User: A tyrosine sits on the helix where this 64-residue minibinder is modelled against its target, a GCN5-related N-acetyltransferase from Gammaproteobacteria.

Target: MYSITSESAAHPDIVSLIAALDAYQSELYPAESNHLLDLTQLSTDSLIMMVIRDRQLNAVGCGAIVLNGDGTGEMKRVYIDPTHRGQQLGEKLLAALEDEALSRGCHTLRLETGIKQHAAVRLYENHGYGLREAFAPYVADPLSLFMEKALVADVRLAVL

Starting binder: SDDFDFEKDKKEKLISLLKAAEKAMAKIIKLLGKNGGSDEEIIKSLEKVLFFFFKRMIAVLNEQ

Modelled complex:
């Protein structure tokens, strides 16, 4: 069974995973890597880091939100290890990220992703993210897609 | 370079994966050493990165 919880970006498992993901992206897709933010330099008040762990406590996925302080945030470094697919972890991770964002006063999530990240794009589209124009610090880029979602609390949970 | 065959060949993919592994390992040594990480934590982190990239290199070799 998997857990999805908030953790420090400084945890060695998270440092190693993010270093691998960033290096992979920058070396294989350099044109799409212009805006790789170093998450280890952000304060805890500016960053949500959600981590997926398996039963052996291995970090097998993650997602981050950088909080802008104005009710908006940017989702970054969304990753699920391919060997753990078929468990709806992408959907569960998005739900956890959105719930944590709402708890922190963030009501709009934005993202940038490469046009070739087809699985990620499908995940976002299926969960209420819509295309939009580039947002700061990004400029329009034919290799990038920009998406956003206005967050709302789950009304069914609020009634129960 | 960028022609209409948009996919890197196997050689280019493997070279890029090796360069990425080197870059990731260098970053781990810098960050965990700076933050007082134990030798054991650093070694485990390097092993995880090597395994991450090794799996991807094997996948490239098996794509035919």
């Amino acid at each position: 069974m998997y857990s999805i919880t908030s953790e420090s970006a400084a945890h060695p498992d998270i440092v190693s995973l993010i270093a691998a993901l960033d290096a992979y992206q920058s070396e294989l897709y350099p044109a799409e890597s212009n805006h790789l933010l170093d998450l280890t330099q952000l304060s805890t008040d500016s960053l949500i880091m959600m981590v997926i762990r398996d039963r052996q406590l291995n970090a097998v996925g993650c997602g981050a939100i950088v909080l802008n302080g104005d009710g908006t945030g940017e989702m970054k470094r969304v990753y699920i290890d391919p060997t753990h697919r078929g468990q709806q972890l992408g959907e569960k991770l998005l739900a956890a990220l959105e719930d944590e964002a709402l708890s922190r006063g963030c009501h709009t999530l934005r993202l940038e992703t490469g046009i070739k990240q087809h699985a990620a794009v499908r995940l976002y589209e299926n969960h209420g993210y819509g295309l939009r124009e580039a947002f700061a610090p990004y400029v329009a880029d034919p290799l990038s897609l920009f998406m956003e979602k206005a967050l709302v609390a789950d009304v069914r949970l609020a009634v129960l | 370079s960028d022609d209409f065959d948009f996919e890197k060949d196997k050689k280019e993919k493997l070279i890029s994966l090796l360069k990425a592994a080197e870059k990731a390992m260098a970053k781990i040594i810098k960050l965990l050493g700076k933050n007082g990480g134990s030798d054991e934590e650093i070694i485990k982190s390097l092993e995880k990165v090597l395994f991450f990239f090794f799996k991807r290199m094997i996948a490239v070799l098996n794509e035919q």

What surrounds that tyrosine?

Reply: Target Y24 meets L17 from binder helix 2 and F52, F53 and R56 from helix 3. All structures and binding outcomes here come from computation, not experiment. Each variant is compared with the template, the best design so far.

User: Binder K27, in helix 2, touches target A19 and forms a salt bridge with D38; binder K44 has no steady contact. Would K27→E with K44→S disrupt binding?

Reply: Yes, predicted binding falls sharply. E27 still touches target A19, now joined by binder I28, but the bridge is gone. Charge repulsion is plausible, though either edit could contribute.

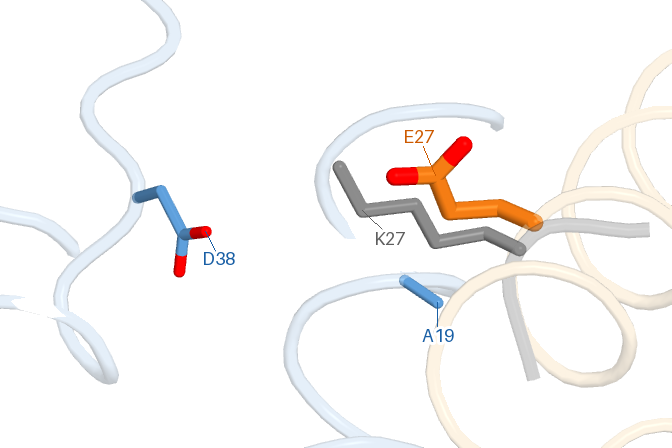
K27→E near target A19 and D38, with the old side chain gray, the new orange and target residues blue. Throughout, dashed lines are the polar contacts of just the one model drawn; the description keeps to bonds found in a majority of the models.

User: Is K27→D alone, replacing that same bridging lysine, predicted to bind better?

Reply: No, far worse. D27 touches target L37 instead, and neighboring contacts rearrange. Both acids lose the bridge, suggesting target D38 favors a positive partner.

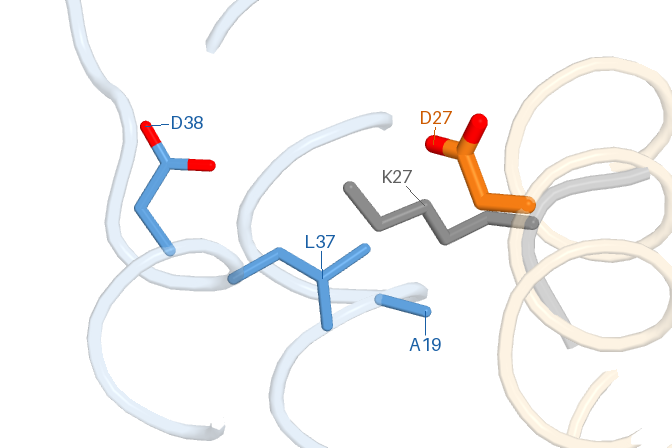
K27→D with target A19, L37 and D38.

User: Binder L17 lies against target Y24 and L28, and F53 against target A20 and Y24. True or false: L17→F with F53→L weakens binding.

Reply: True, it is predicted to bind far less well, with no reliable placement. Both positions stay hydrophobic, so shape probably matters at one or both.

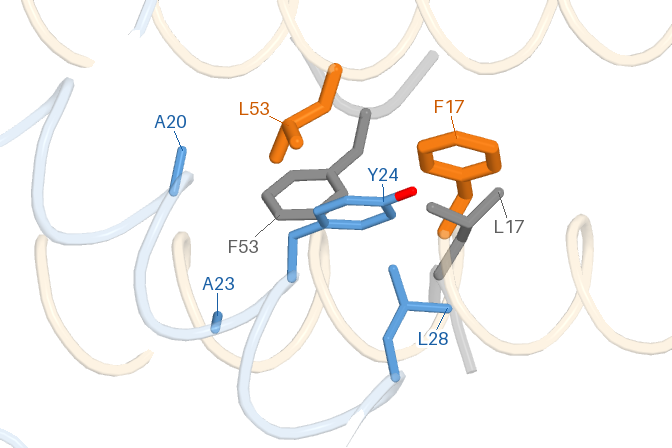
L17→F and F53→L with target A20, Y24 and L28.

User: In helix 2, binder A20 and K23 touch target A23 and E27; the lysine also bridges to E27 and hydrogen-bonds to S26. Would A20→G with K23→S disrupt binding?

Reply: Yes, severely in the prediction, and the pose becomes uncertain. Both edits remove packing surface, and glycine may loosen the helix.

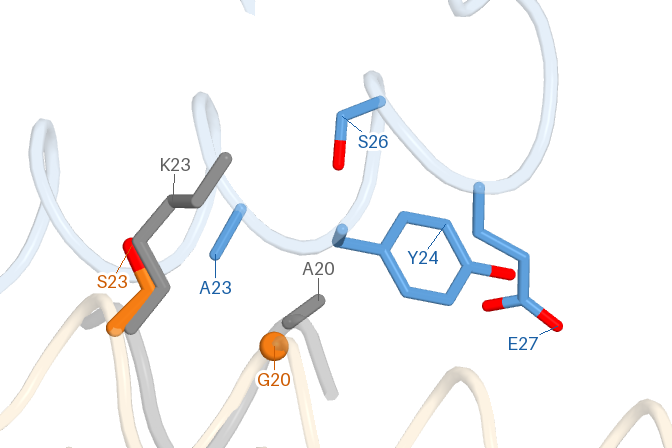
A20→G and K23→S with target A23, S26 and E27.

User: Binder F52 nestles against target A20, L21 and Y24. Is F52→H predicted to be the better binder?

Reply: No, much worse, with no dependable pose. Histidine's smaller, polar ring probably suits this hydrophobic patch poorly.

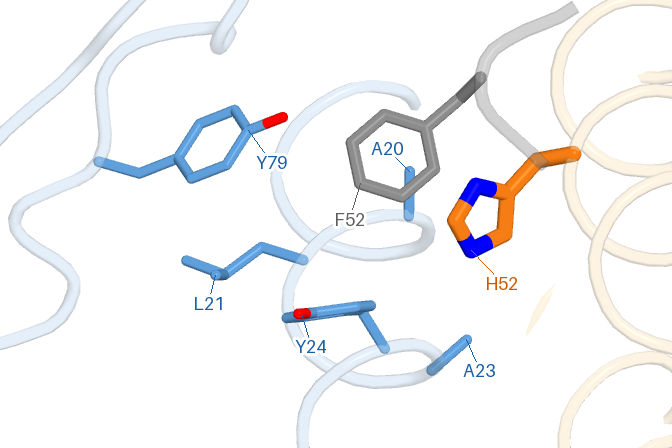
F52→H with target A20, L21 and Y24.

User: Binder K23 pairs with target E27, and L31, further along helix 2, touches target V15. True or false: K23→I with L31→V weakens binding.

Reply: False; predicted binding improves, and both edits enter the template. I23 loses the polar links but still meets target A23 and E27. V31 keeps target V15, and binder S45 gains a hydrogen bond to target S16. Compact hydrophobic side chains may fit better, though neither edit can take sole credit.

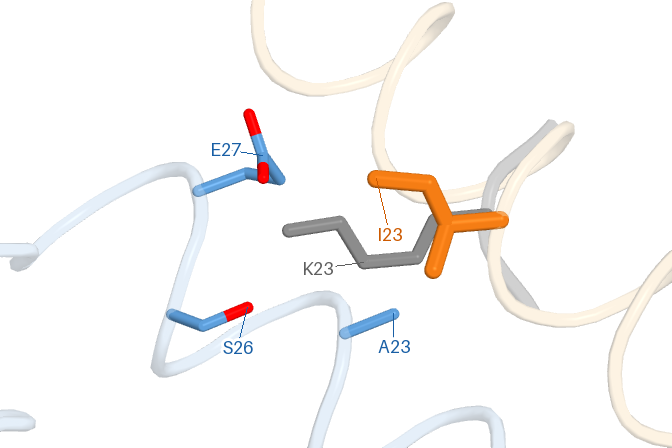
K23→I with target A23, S26 and E27.

User: Binder N35, in helix 2, grazes target A10. Would N35→D disrupt binding?

Reply: Yes, predicted binding drops steeply. D35 has no steady target contact, and losing such a faint touch does not explain the drop.

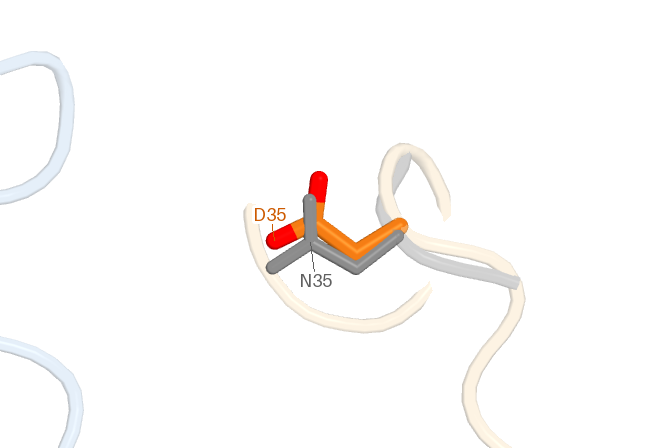
N35→D, with the old binder laid onto the new pose and no target residue close enough to draw.

User: Binder A20 touches target A23 and E27, while S45 in helix 3 hydrogen-bonds to target S16. Is A20→T with S45→I predicted to bind better?

Reply: No, far worse, and its placement is unclear. Threonine may crowd a tight spot, and isoleucine lacks serine's hydroxyl.

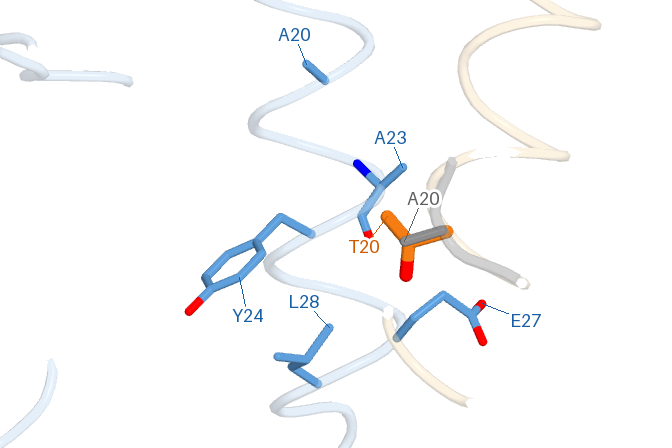
A20→T laid onto the template's pose, near target A23, Y24 and E27.

User: True or false: F52→I, replacing the ring against target A20, L21 and Y24, weakens binding.

Reply: True, predicted binding is far weaker, with no trustworthy pose. Hydrophobicity alone seems insufficient without phenylalanine's broad, flat ring.

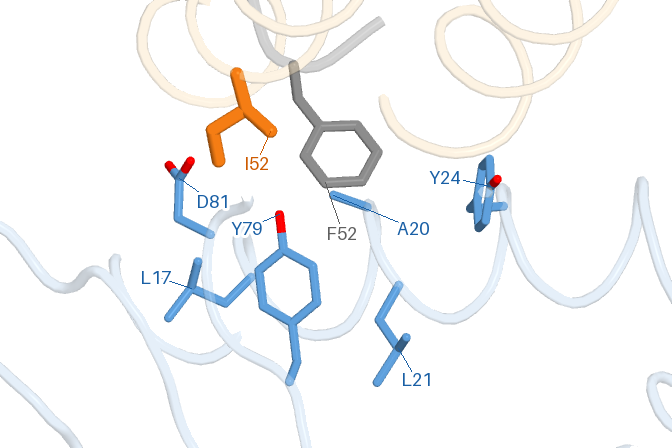
F52→I with target A20, L21 and Y24.

User: Binder S16, in helix 2, touches target L28. Would S16→Y together with F52→I, beside target Y24, disrupt binding?

Reply: Yes, modelled binding suffers greatly, and no clear pose emerges. F52→I does that alone, so tyrosine offers no evident rescue.

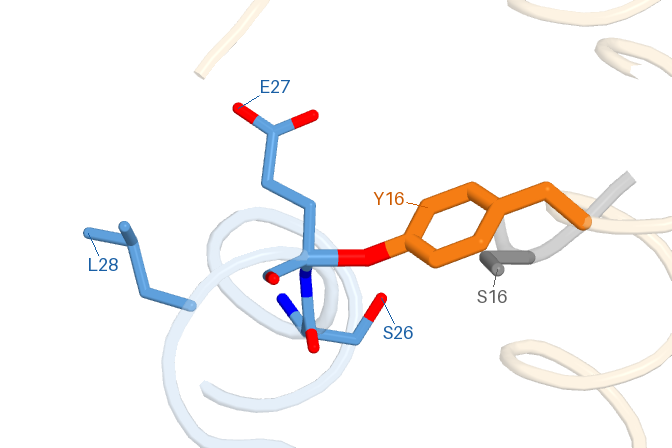
S16→Y with target S26, E27 and L28.

User: Binder K19 in helix 2 rests on target E27, and E41 in helix 3 brushes target P12. Is K19→V with E41→N predicted to bind better?

Reply: No, much worse, without a reliable placement. Losing a positive charge near target E27 may matter, but the edits are not separated.

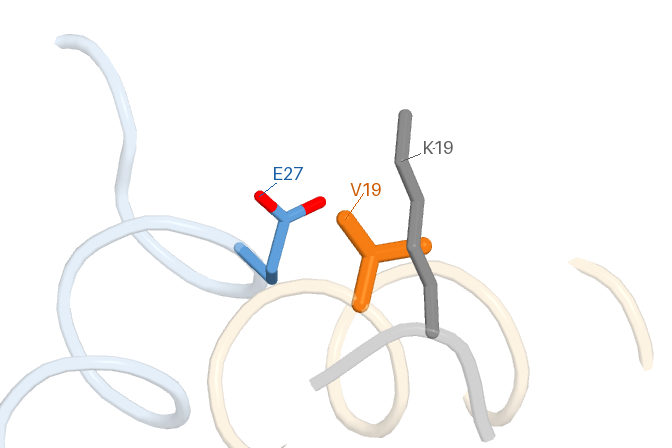
K19→V laid onto the template's pose, beside target E27.

User: Binder A24, in helix 2, sits against target A19. True or false: A24→L weakens binding.

Reply: True, by a wide predicted margin, and the pose is uncertain. Leucine is probably too bulky where the helices come so close.

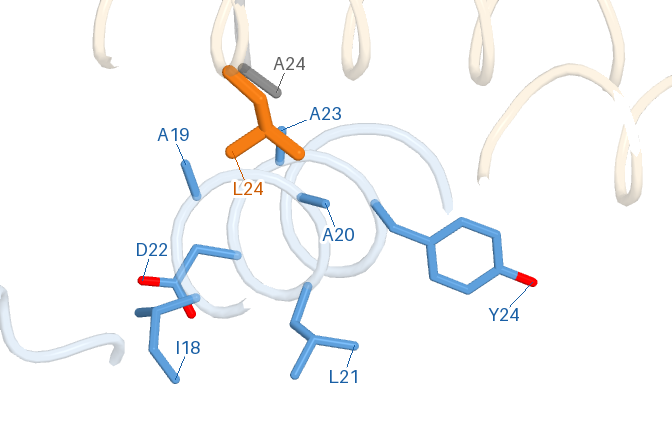
A24→L laid onto the template's pose, near target A19, A20 and A23.

User: Binder K19 touches target E27, and S45 hydrogen-bonds to target S16. Would K19→H with S45→Y disrupt binding?

Reply: Yes, predicted binding is weaker. H19 keeps target E27, while Y45 touches target P12, D13 and S16 and hydrogen-bonds to D13. Binder V49 loses target S16, so the added contacts may come at the expense of existing packing.

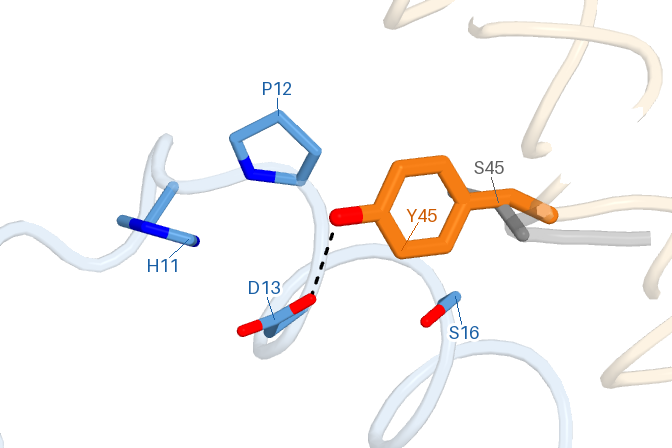
S45→Y with target P12, D13 and S16.

User: Binder N35 skims target A10, and F52 covers target A20, L21 and Y24. Is N35→S with F52→A predicted to bind better?

Reply: No, far worse, with no convincing pose. Losing the ring is a likely cause, given the other F52 variants, though N35→S may contribute.

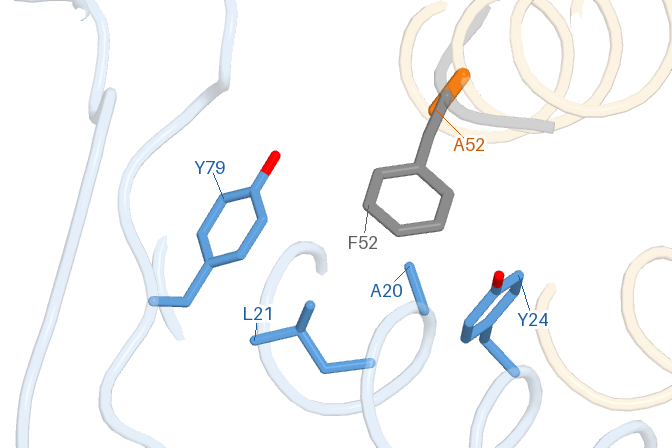
F52→A laid onto the template's pose, near target A20, L21 and Y24.

User: Binder I28, in helix 2, contacts target S16 and A19. True or false: I28→V weakens binding.

Reply: False; it is predicted to bind better and becomes the template. V28 keeps only target S16, and binder S45 loses its hydrogen bond. The contacts do not explain the gain; perhaps a smaller side chain eases crowding.

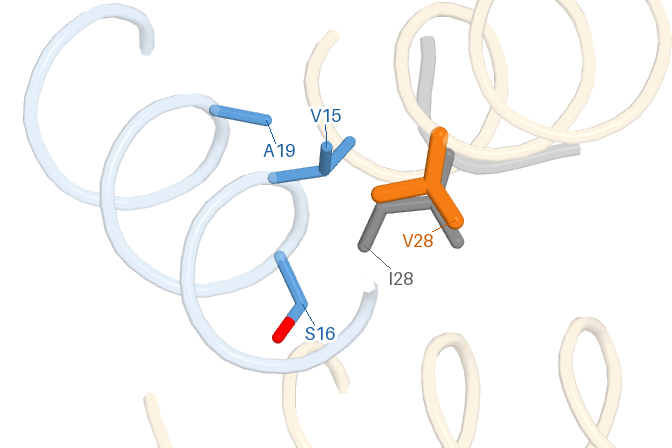
I28→V with target V15, S16 and A19.

User: Binder S16 meets target L28, and A24 meets target A19. Would S16→I with A24→L disrupt binding?

Reply: Yes, expected binding is far poorer, and placement is unreliable. Crowding by leucine could again be responsible, leaving isoleucine's own effect unknown.

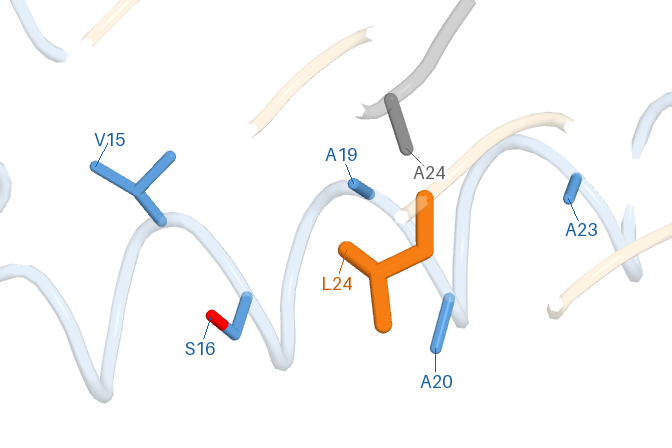
A24→L with target A19, A20 and A23.

User: Which design comes out best?

Reply: The one carrying K23→I, L31→V and I28→V. Its interface is confidently modelled, and it is predicted to bind far better than the start.

Final binder: SDDFDFEKDKKEKLISLLKAAEIAMAKVIKVLGKNGGSDEEIIKSLEKVLFFFFKRMIAVLNEQ

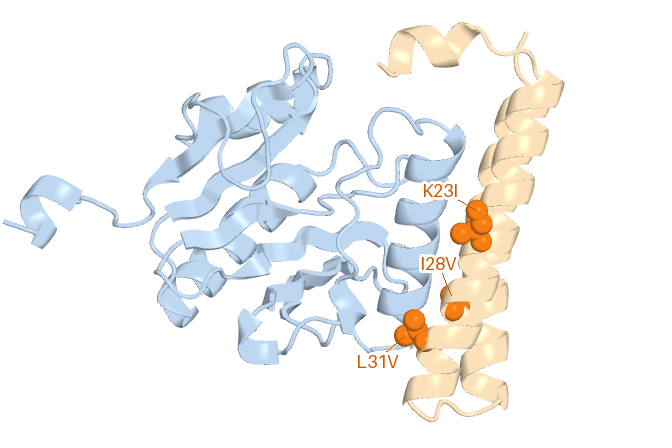
The final complex, with the target pale blue, the binder pale orange and side chains changed from the start as orange spheres.

User: What does this target want from a binder?

Reply: The predictions favor hydrophobic packing around target Y24 from binder L17, F52 and F53, with phenylalanine preferred at 52. They also favor lysine at binder 27, facing target D38. Binder K48 and K55 bridge to target D13 and D81, and R56 hydrogen-bonds to target Y79, though no edit tests these.

Along binder helix 2, compact side chains fare best: alanine at 20 and 24, valine at 28, and I23 together with V31. The predictions argue against acids at binder 27 or 35, bulk at 24, and giving up the phenyl ring at 52.